# Fitting a nanobody to a TetR regulator

A surface of helices and loops poses a mixed chemical problem. At this site, aromatic and aliphatic side chains lie among lysines, small polar residues and exposed backbone, so a binder must cover nonpolar patches without leaving polar groups unpaired. The target is a TetR DNA-binding regulatory protein from Lactobacillaceae, also annotated HMG-I and HMG-Y, and the binder is a nanobody.

Target sequence: MGRKKSFNTDDVLSQIGQIFIKKGYNGTSLDDIVECTGLLRGSLYATFGSKQGMFISALKLSLERSNNQLKWGLLIVAMLEVTSRNKKVYDIVQAWYVEHQNEKIAEKIGLELLKHSGLIE

Starting nanobody: QVQLVESGGGLVQPGGSLRLSCAASGFTFSEYAFNWVRQPPGKGLEWVSAISDRSSEKYYADSVEGRFTIIRDNDKKMVYLQMTSLKTEDTAVYYCARVDTYDPKFYVTLPEPEGQGTQVTVSS

The predicted pose of the binder on its target:
Amino acid sequence: MGRKKSFNTDDVLSQIGQIFIKKGYNGTSLDDIVECTGLLRGSLYATFGSKQGMFISALKLSLERSNNQLKWGLLIVAMLEVTSRNKKVYDIVQAWYVEHQNEKIAEKIGLELLKHSGLIE
Amino acid sequence: QVQLVESGGGLVQPGGSLRLSCAASGFTFSEYAFNWVRQPPGKGLEWVSAISDRSSEKYYADSVEGRFTIIRDNDKKMVYLQMTSLKTEDTAVYYCARVDTYDPKFYVTLPEPEGQGTQVTVSS
Repeated sequence: MGRKKSFNTDDVLSQIGQIFIKKGYNGTSLDDIVECTGLLRGSLYATFGSKQGMFISALKLSLERSNNQLKWGLLIVAMLEVTSRNKKVYDIVQAWYVEHQNEKIAEKIGLELLKHSGLIE
Repeated sequence: QVQLVESGGGLVQPGGSLRLSCAASGFTFSEYAFNWVRQPPGKGLEWVSAISDRSSEKYYADSVEGRFTIIRDNDKKMVYLQMTSLKTEDTAVYYCARVDTYDPKFYVTLPEPEGQGTQVTVSS
């Protein structure tokens, strides 16, 4: 008899999102995610499928919940490291960009990149 | 319409080998990650192994690491579990399960088996 194991994935995805923001996509290992979430590798893979799946879930959550801290950090990481090599992430970011194109979005992205880099507050 | 059909189980002695197969149809195979999960007699599901949608990442439970190998063949729409050095503790029904990595998940859970599974019995 199987049972449904439940965790609040919003908390887990927030932790995953924050480590991706801190270390970047390529710089984040599965061990980093295990350590920061306290979850077993099996639980992470059974739920998210891959590191790519973990990133996609964190990014989509941040966009759906309008969490500005996670949203901008994850968008920056996606644009710098992921969209050029991953069509699923490219499609998500492109849809977001098109939706916000009339909001001086290039200027906003530049400002958020300066914050991400620690050059401004 | 989604089908996952597991096969290749059987009765083996400790130390033996088996190769499980999972034939998939009814969905875009290459867009999914896959897991093997198992259900030992009288117990719940436990996670065994995972493989990413491009085979670039393979992962194993500590109890099977070094003995089991997960493989996928996107052309044949097959997932395999090559098992060696089998132990009595490996006795279980084995299921393959798919994970859509594009859709977000809102809670952590084991994948639901979609097939009948294949019985592996390891006994002296």

All structures and outcomes described here are computed, and none has been measured. Each variant is compared with the parent sequence, meaning the best design up to that point. Residues are numbered sequentially along each chain, without an antibody numbering scheme.

## 1. Lysine 105 to proline

Changing lysine 105 to proline is expected to hurt greatly. The nanobody's Lys105 rests against target Thr47 and Phe48, and its backbone hydrogen-bonds to target Thr9. The variant has no reliable binding pose. Proline removes the long side chain, the charge and the backbone NH, and any of these losses could matter.

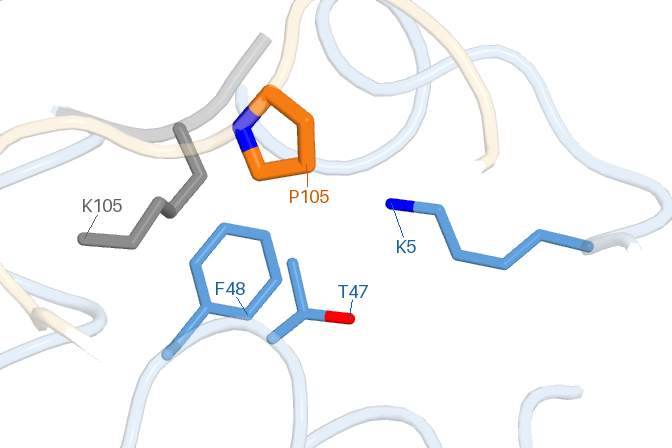
Lysine 105 to proline, with the old side chain gray, the new one orange, and target Lys5, Thr47 and Phe48 blue. In every panel, a dashed line is a polar contact in that particular model; the discussion ignores those that don't recur across predictions.

## 2. Alanine 50 to leucine

Alanine 50 to leucine is expected to hurt severely. The nanobody's Ala50 lies against target Tyr45, whereas the leucine variant cannot be placed with confidence. A space that suits a methyl group probably cannot hold a larger, branched chain.

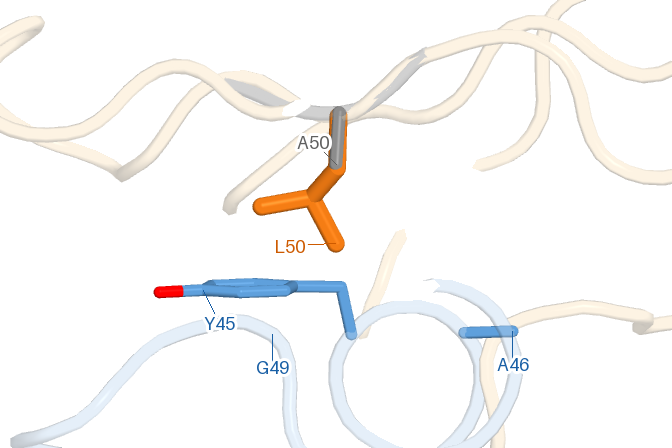
Alanine 50 to leucine, overlaid on the parent pose beside target Tyr45, Ala46 and Gly49.

## 3. Threonine 109 to glycine

Threonine 109 to glycine is expected to help, and it is carried forward. Both residues make a backbone hydrogen bond to target Thr47. Elsewhere, the nanobody loses the packing of Pro104 on target Lys60 and of Pro111 on target Ala46, along with the backbone bond from Tyr107 to target Thr9. These contacts do not explain the gain, though glycine's flexibility may let the loop relax.

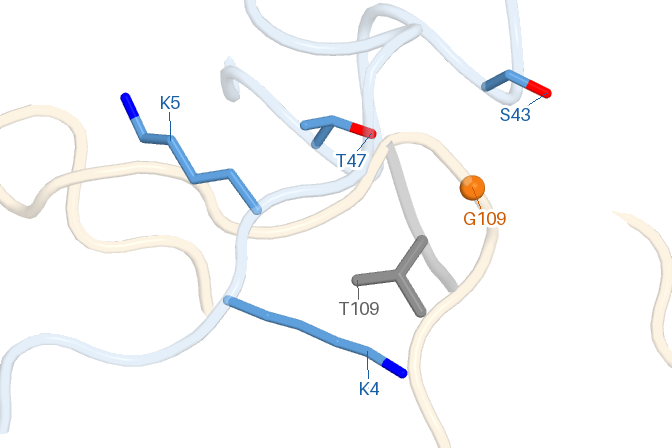
Threonine 109 to glycine, with target Lys4, Lys5, Ser43 and Thr47.

## 4. Tyrosine 102 to glutamine

The substitution of tyrosine 102 to glutamine is expected to hurt badly. The nanobody's Tyr102 leans on target Lys88 and Ile92, while its backbone hydrogen-bonds to target Lys60. Glutamine yields no dependable complex, perhaps because an amide cannot cover those hydrocarbon surfaces as a ring does.

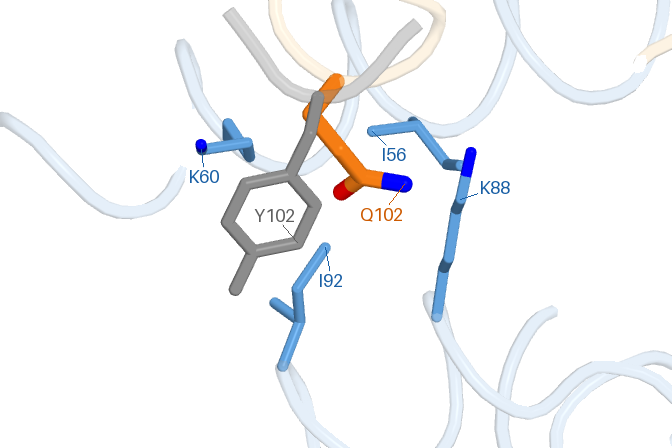
Tyrosine 102 to glutamine, overlaid on the parent pose among target Ile56, Lys60, Lys88 and Ile92.

## 5. Lysine 105 to proline, with Gly109

In the parent sequence that now carries Gly109, lysine 105 to proline is again expected to hurt greatly. Here the lysine contacts target Thr47 and Phe48 and hydrogen-bonds to the Thr47 backbone. With proline, the placement is once more uncertain, so the nearby glycine offers no rescue.

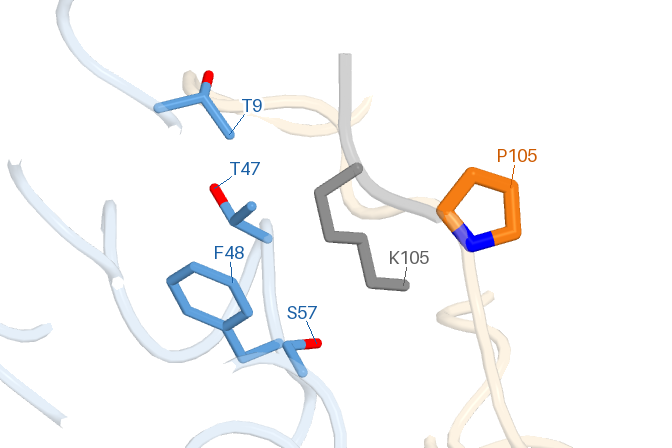
Lysine 105 to proline, overlaid on the parent pose near target Thr9, Thr47, Phe48 and Ser57.

## 6. Lysine 105 to leucine

Lysine 105 to leucine is expected to hurt by a wide margin. Leucine keeps an ordinary backbone and offers hydrocarbon to target Thr47 and Phe48, yet no convincing pose results. Proline's rigidity is therefore unlikely to be the whole explanation. Lysine's reach and terminal amine, which both replacements lack, probably matter.

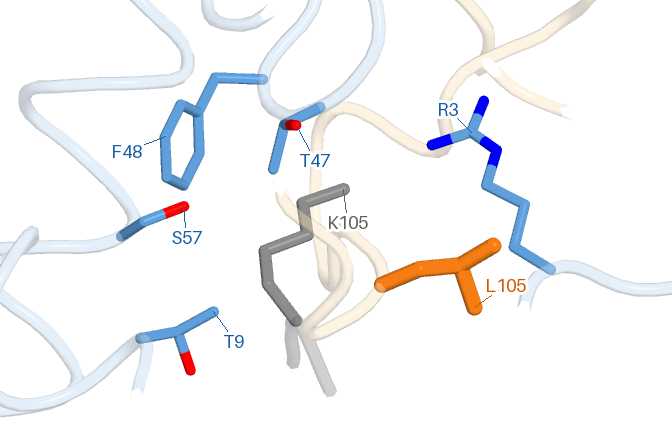
Lysine 105 to leucine, with target Arg3, Thr9, Thr47, Phe48 and Ser57.

## 7. Tyrosine 107 to threonine

Changing tyrosine 107 to threonine is expected to hurt. The tyrosine only grazes target Thr9 and Thr47, whereas its replacement gains a backbone hydrogen bond to target Thr9. The contacts leave the decline unexplained, and they show that an added hydrogen bond need not improve a design.

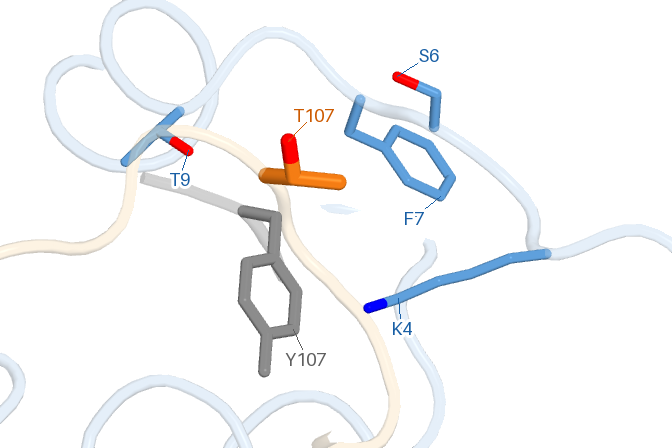
Tyrosine 107 to threonine, with target Lys4, Ser6, Phe7 and Thr9.

## 8. Lysine 105 to serine and proline 111 to phenylalanine

Together, lysine 105 to serine and proline 111 to phenylalanine are expected to hurt severely. In the parent sequence, Lys105 engages target Thr47 and Phe48, while Pro111 merely brushes target Ala46. The variant finds no reliable position. Earlier results cast suspicion on the loss of lysine, but the bulky phenylalanine could also contribute.

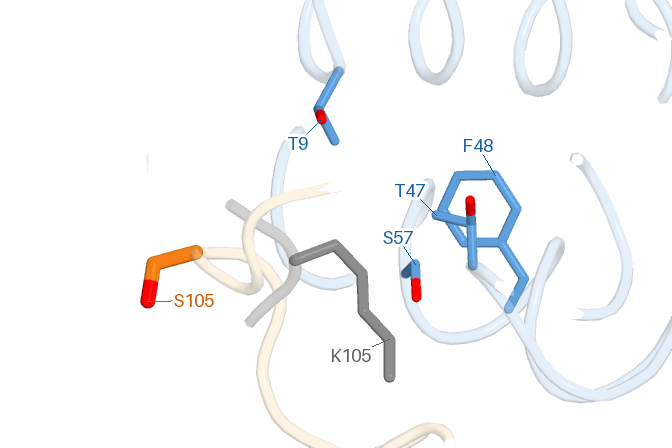
Lysine 105 to serine, with target Thr9, Thr47, Phe48 and Ser57.

## 9. Valine 99 to leucine and threonine 101 to asparagine

Pairing valine 99 to leucine with threonine 101 to asparagine is expected to hurt greatly. The nanobody's Val99 fits against target Phe48 and Gly49, and its Thr101 touches target Gly53 and hydrogen-bonds to target Lys88. Both substitutions preserve chemical character but change shape, and the pose becomes uncertain. Either could disturb the close approach that the target's glycines allow.

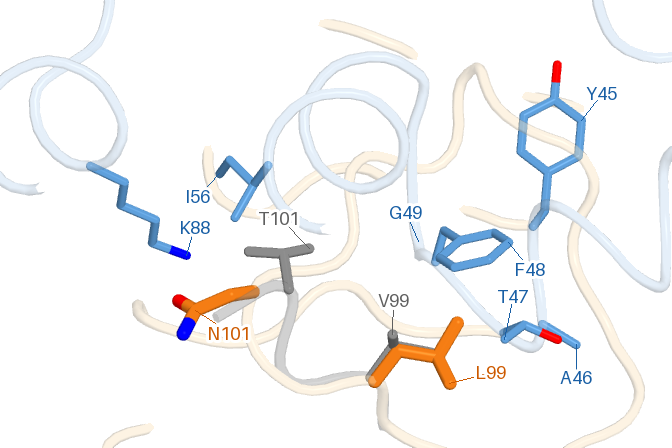
Valine 99 to leucine and threonine 101 to asparagine, overlaid on the parent pose near target Phe48, Gly49, Ile56 and Lys88.

## 10. Threonine 101 to leucine and lysine 105 to glutamine

Threonine 101 to leucine, combined with lysine 105 to glutamine, is expected to hurt badly. The variant gives up the hydroxyl that bonds to target Lys88 and the amine that bonds to the backbone of target Thr47. No trustworthy complex emerges, and the two effects cannot be separated.

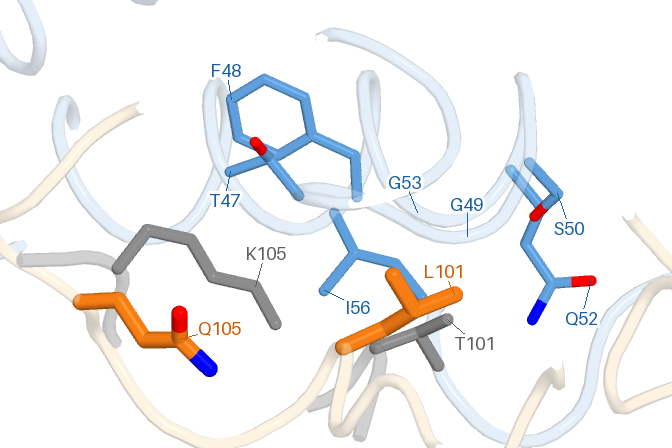
Threonine 101 to leucine and lysine 105 to glutamine, overlaid on the parent pose near target Thr47, Phe48, Gly53 and Ile56.

## 11. Tyrosine 102 to threonine

Tyrosine 102 to threonine is expected to hurt sharply. The ring that covers target Lys88 and Ile92 is gone, and the nanobody has no well-defined placement. Since glutamine and threonine both retain hydrogen-bonding groups, the missing property is more likely tyrosine's broad aromatic surface.

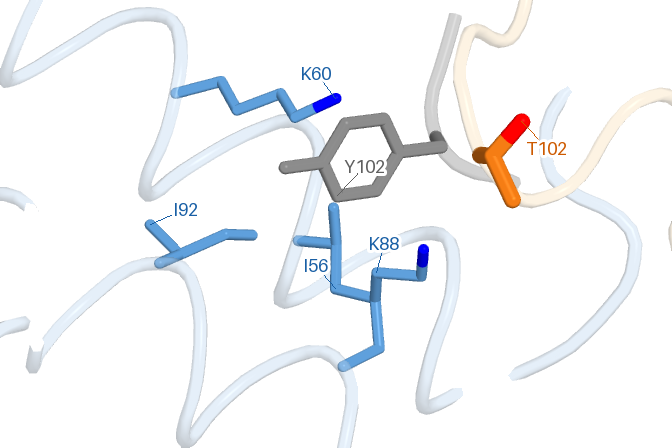
Tyrosine 102 to threonine, with target Ile56, Lys60, Lys88 and Ile92.

## 12. Glutamate 31 to threonine and valine 108 to tryptophan

When made together, glutamate 31 to threonine and valine 108 to tryptophan are expected to hurt greatly. The nanobody's Glu31 hydrogen-bonds through its backbone to target Lys88, and its Val108 nestles among target Val12, Ser43 and Thr47. The variant lacks a credible pose. Tryptophan may overfill the valine's space, although neither substitution is tested alone.

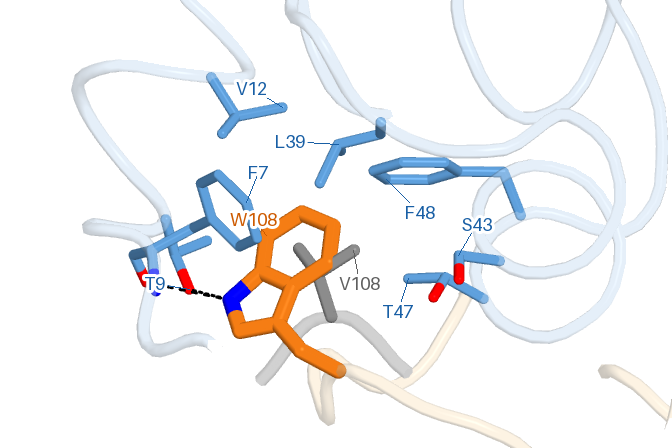
Valine 108 to tryptophan, with target Phe7, Val12, Leu39, Ser43 and Thr47.

## 13. Glycine 109 to alanine

Changing glycine 109 to alanine is expected to hurt severely. The nanobody's Gly109 makes a backbone hydrogen bond to target Thr47, and one added methyl group leaves the complex uncertain. Glycine outperforms both alanine and threonine here, suggesting a backbone geometry that it adopts most easily. Size alone is an incomplete explanation, since the starting design accommodates the larger threonine.

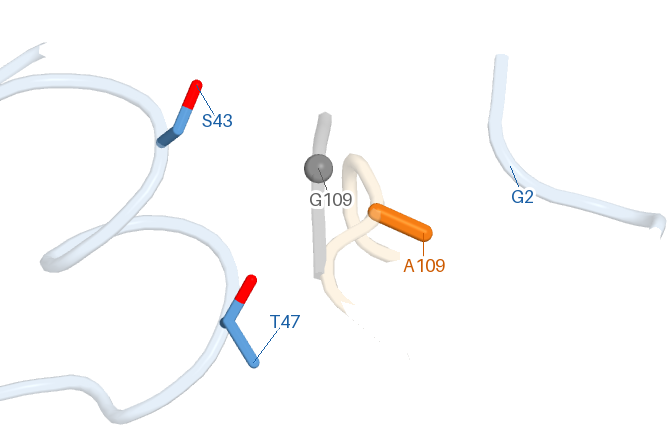
Glycine 109 to alanine, with target Gly2, Ser43 and Thr47.

## 14. Threonine 101 to tyrosine and phenylalanine 106 to proline

Together, threonine 101 to tyrosine and phenylalanine 106 to proline are expected to help greatly, and both enter the parent sequence. The threonine touches target Gly53 and hydrogen-bonds to target Lys88. Tyrosine instead spreads across target Phe48, Gly49, Gln52, Gly53, Ile56 and Lys88, bonding to target Ser50 through its hydroxyl and to target Ser57 through its backbone.

The nanobody's Phe106 only skims target residues 3 to 6 and Thr9, whereas Pro106 forms backbone hydrogen bonds with that threonine. Elsewhere, Asp53 gains a hydrogen bond to target Gln52, Glu57 gains one to the backbone of target Lys51, and Pro104 meets target Ser57. The nanobody's Tyr102 loses its backbone bond to target Lys60. Broader packing and a stiffer loop are both plausible causes, but neither substitution can be credited separately.

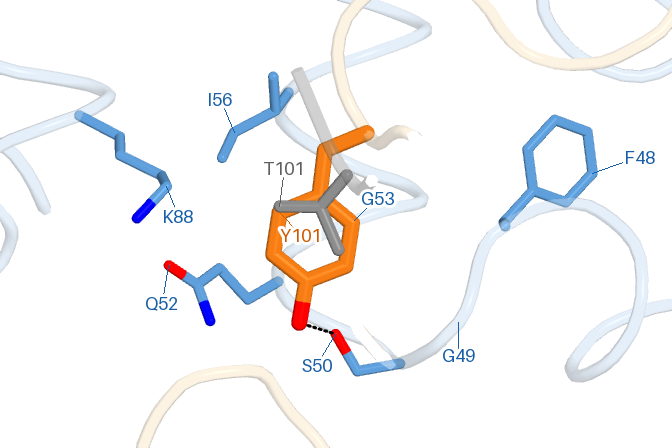
Threonine 101 to tyrosine, with target Phe48, Gly49, Ser50, Gln52, Gly53, Ile56 and Lys88.

## 15. Arginine 54 to aspartate

Arginine 54 to aspartate is expected to help, and it is retained. The arginine has no persistent target contact, and the aspartate scarcely reaches target Gln52. Nearby, however, the nanobody's Ser56 and Glu57 gain hydrogen bonds to that glutamine, with Glu57 also packing against it, while Asp53 loses its bond there. The nanobody also loses the packing of Tyr101 on target Gly49 and of Pro104 on target Ser57. The benefit may be indirect, arising from a shifted loop or a better charge match to the target's lysines.

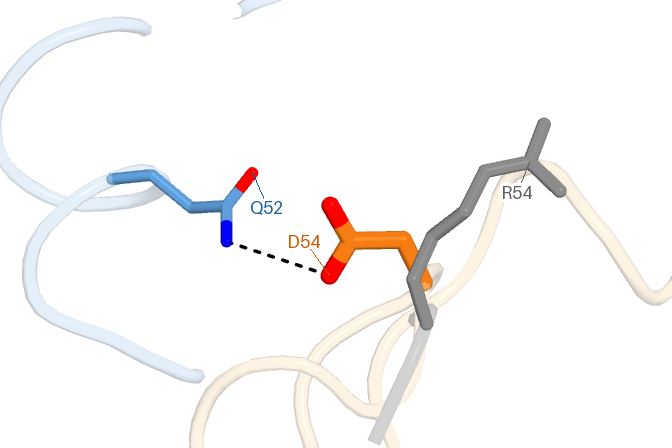
Arginine 54 to aspartate, with target Gln52.

## What the predictions favor

The best design combines threonine 109 to glycine, threonine 101 to tyrosine, phenylalanine 106 to proline and arginine 54 to aspartate. It is predicted to be far better than the start, and its interface is modelled with confidence.

Final nanobody: QVQLVESGGGLVQPGGSLRLSCAASGFTFSEYAFNWVRQPPGKGLEWVSAISDDSSEKYYADSVEGRFTIIRDNDKKMVYLQMTSLKTEDTAVYYCARVDYYDPKPYVGLPEPEGQGTQVTVSS

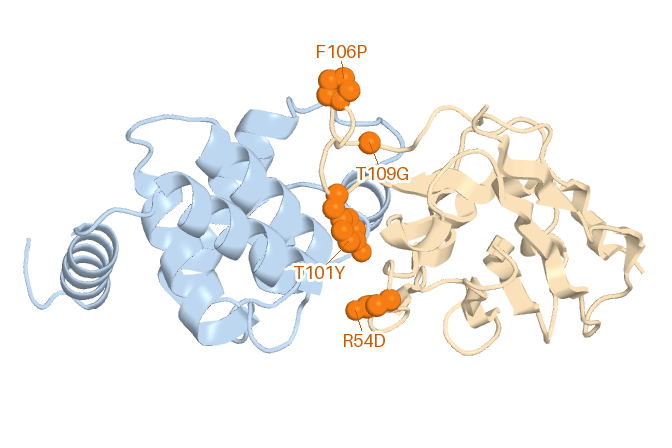
The final complex, with the target pale blue, the nanobody pale orange, and side chains that differ from the start as orange spheres.

The predictions favor an interface carried mainly by nanobody residues 99 to 109. Within this loop, they prefer aromatic Tyr102 against target Lys88 and Ile92, long, charged Lys105 beside target Thr47, and glycine at 109, whose backbone bonds to that same threonine. The nanobody's Tyr101 and Pro106 are favored as a pair, and tyrosine is preferred to threonine at 107. Compact valines at 99 and 108 appear suitable, though that evidence comes only from double substitutions.

Outside this loop, the predictions favor a small Ala50 against target Tyr45 and aspartate over arginine at 54, with polar neighbors that reach target Gln52. They argue against adding bulk at nanobody positions 50 and 109, removing the ring at 102, or replacing the lysine at 105.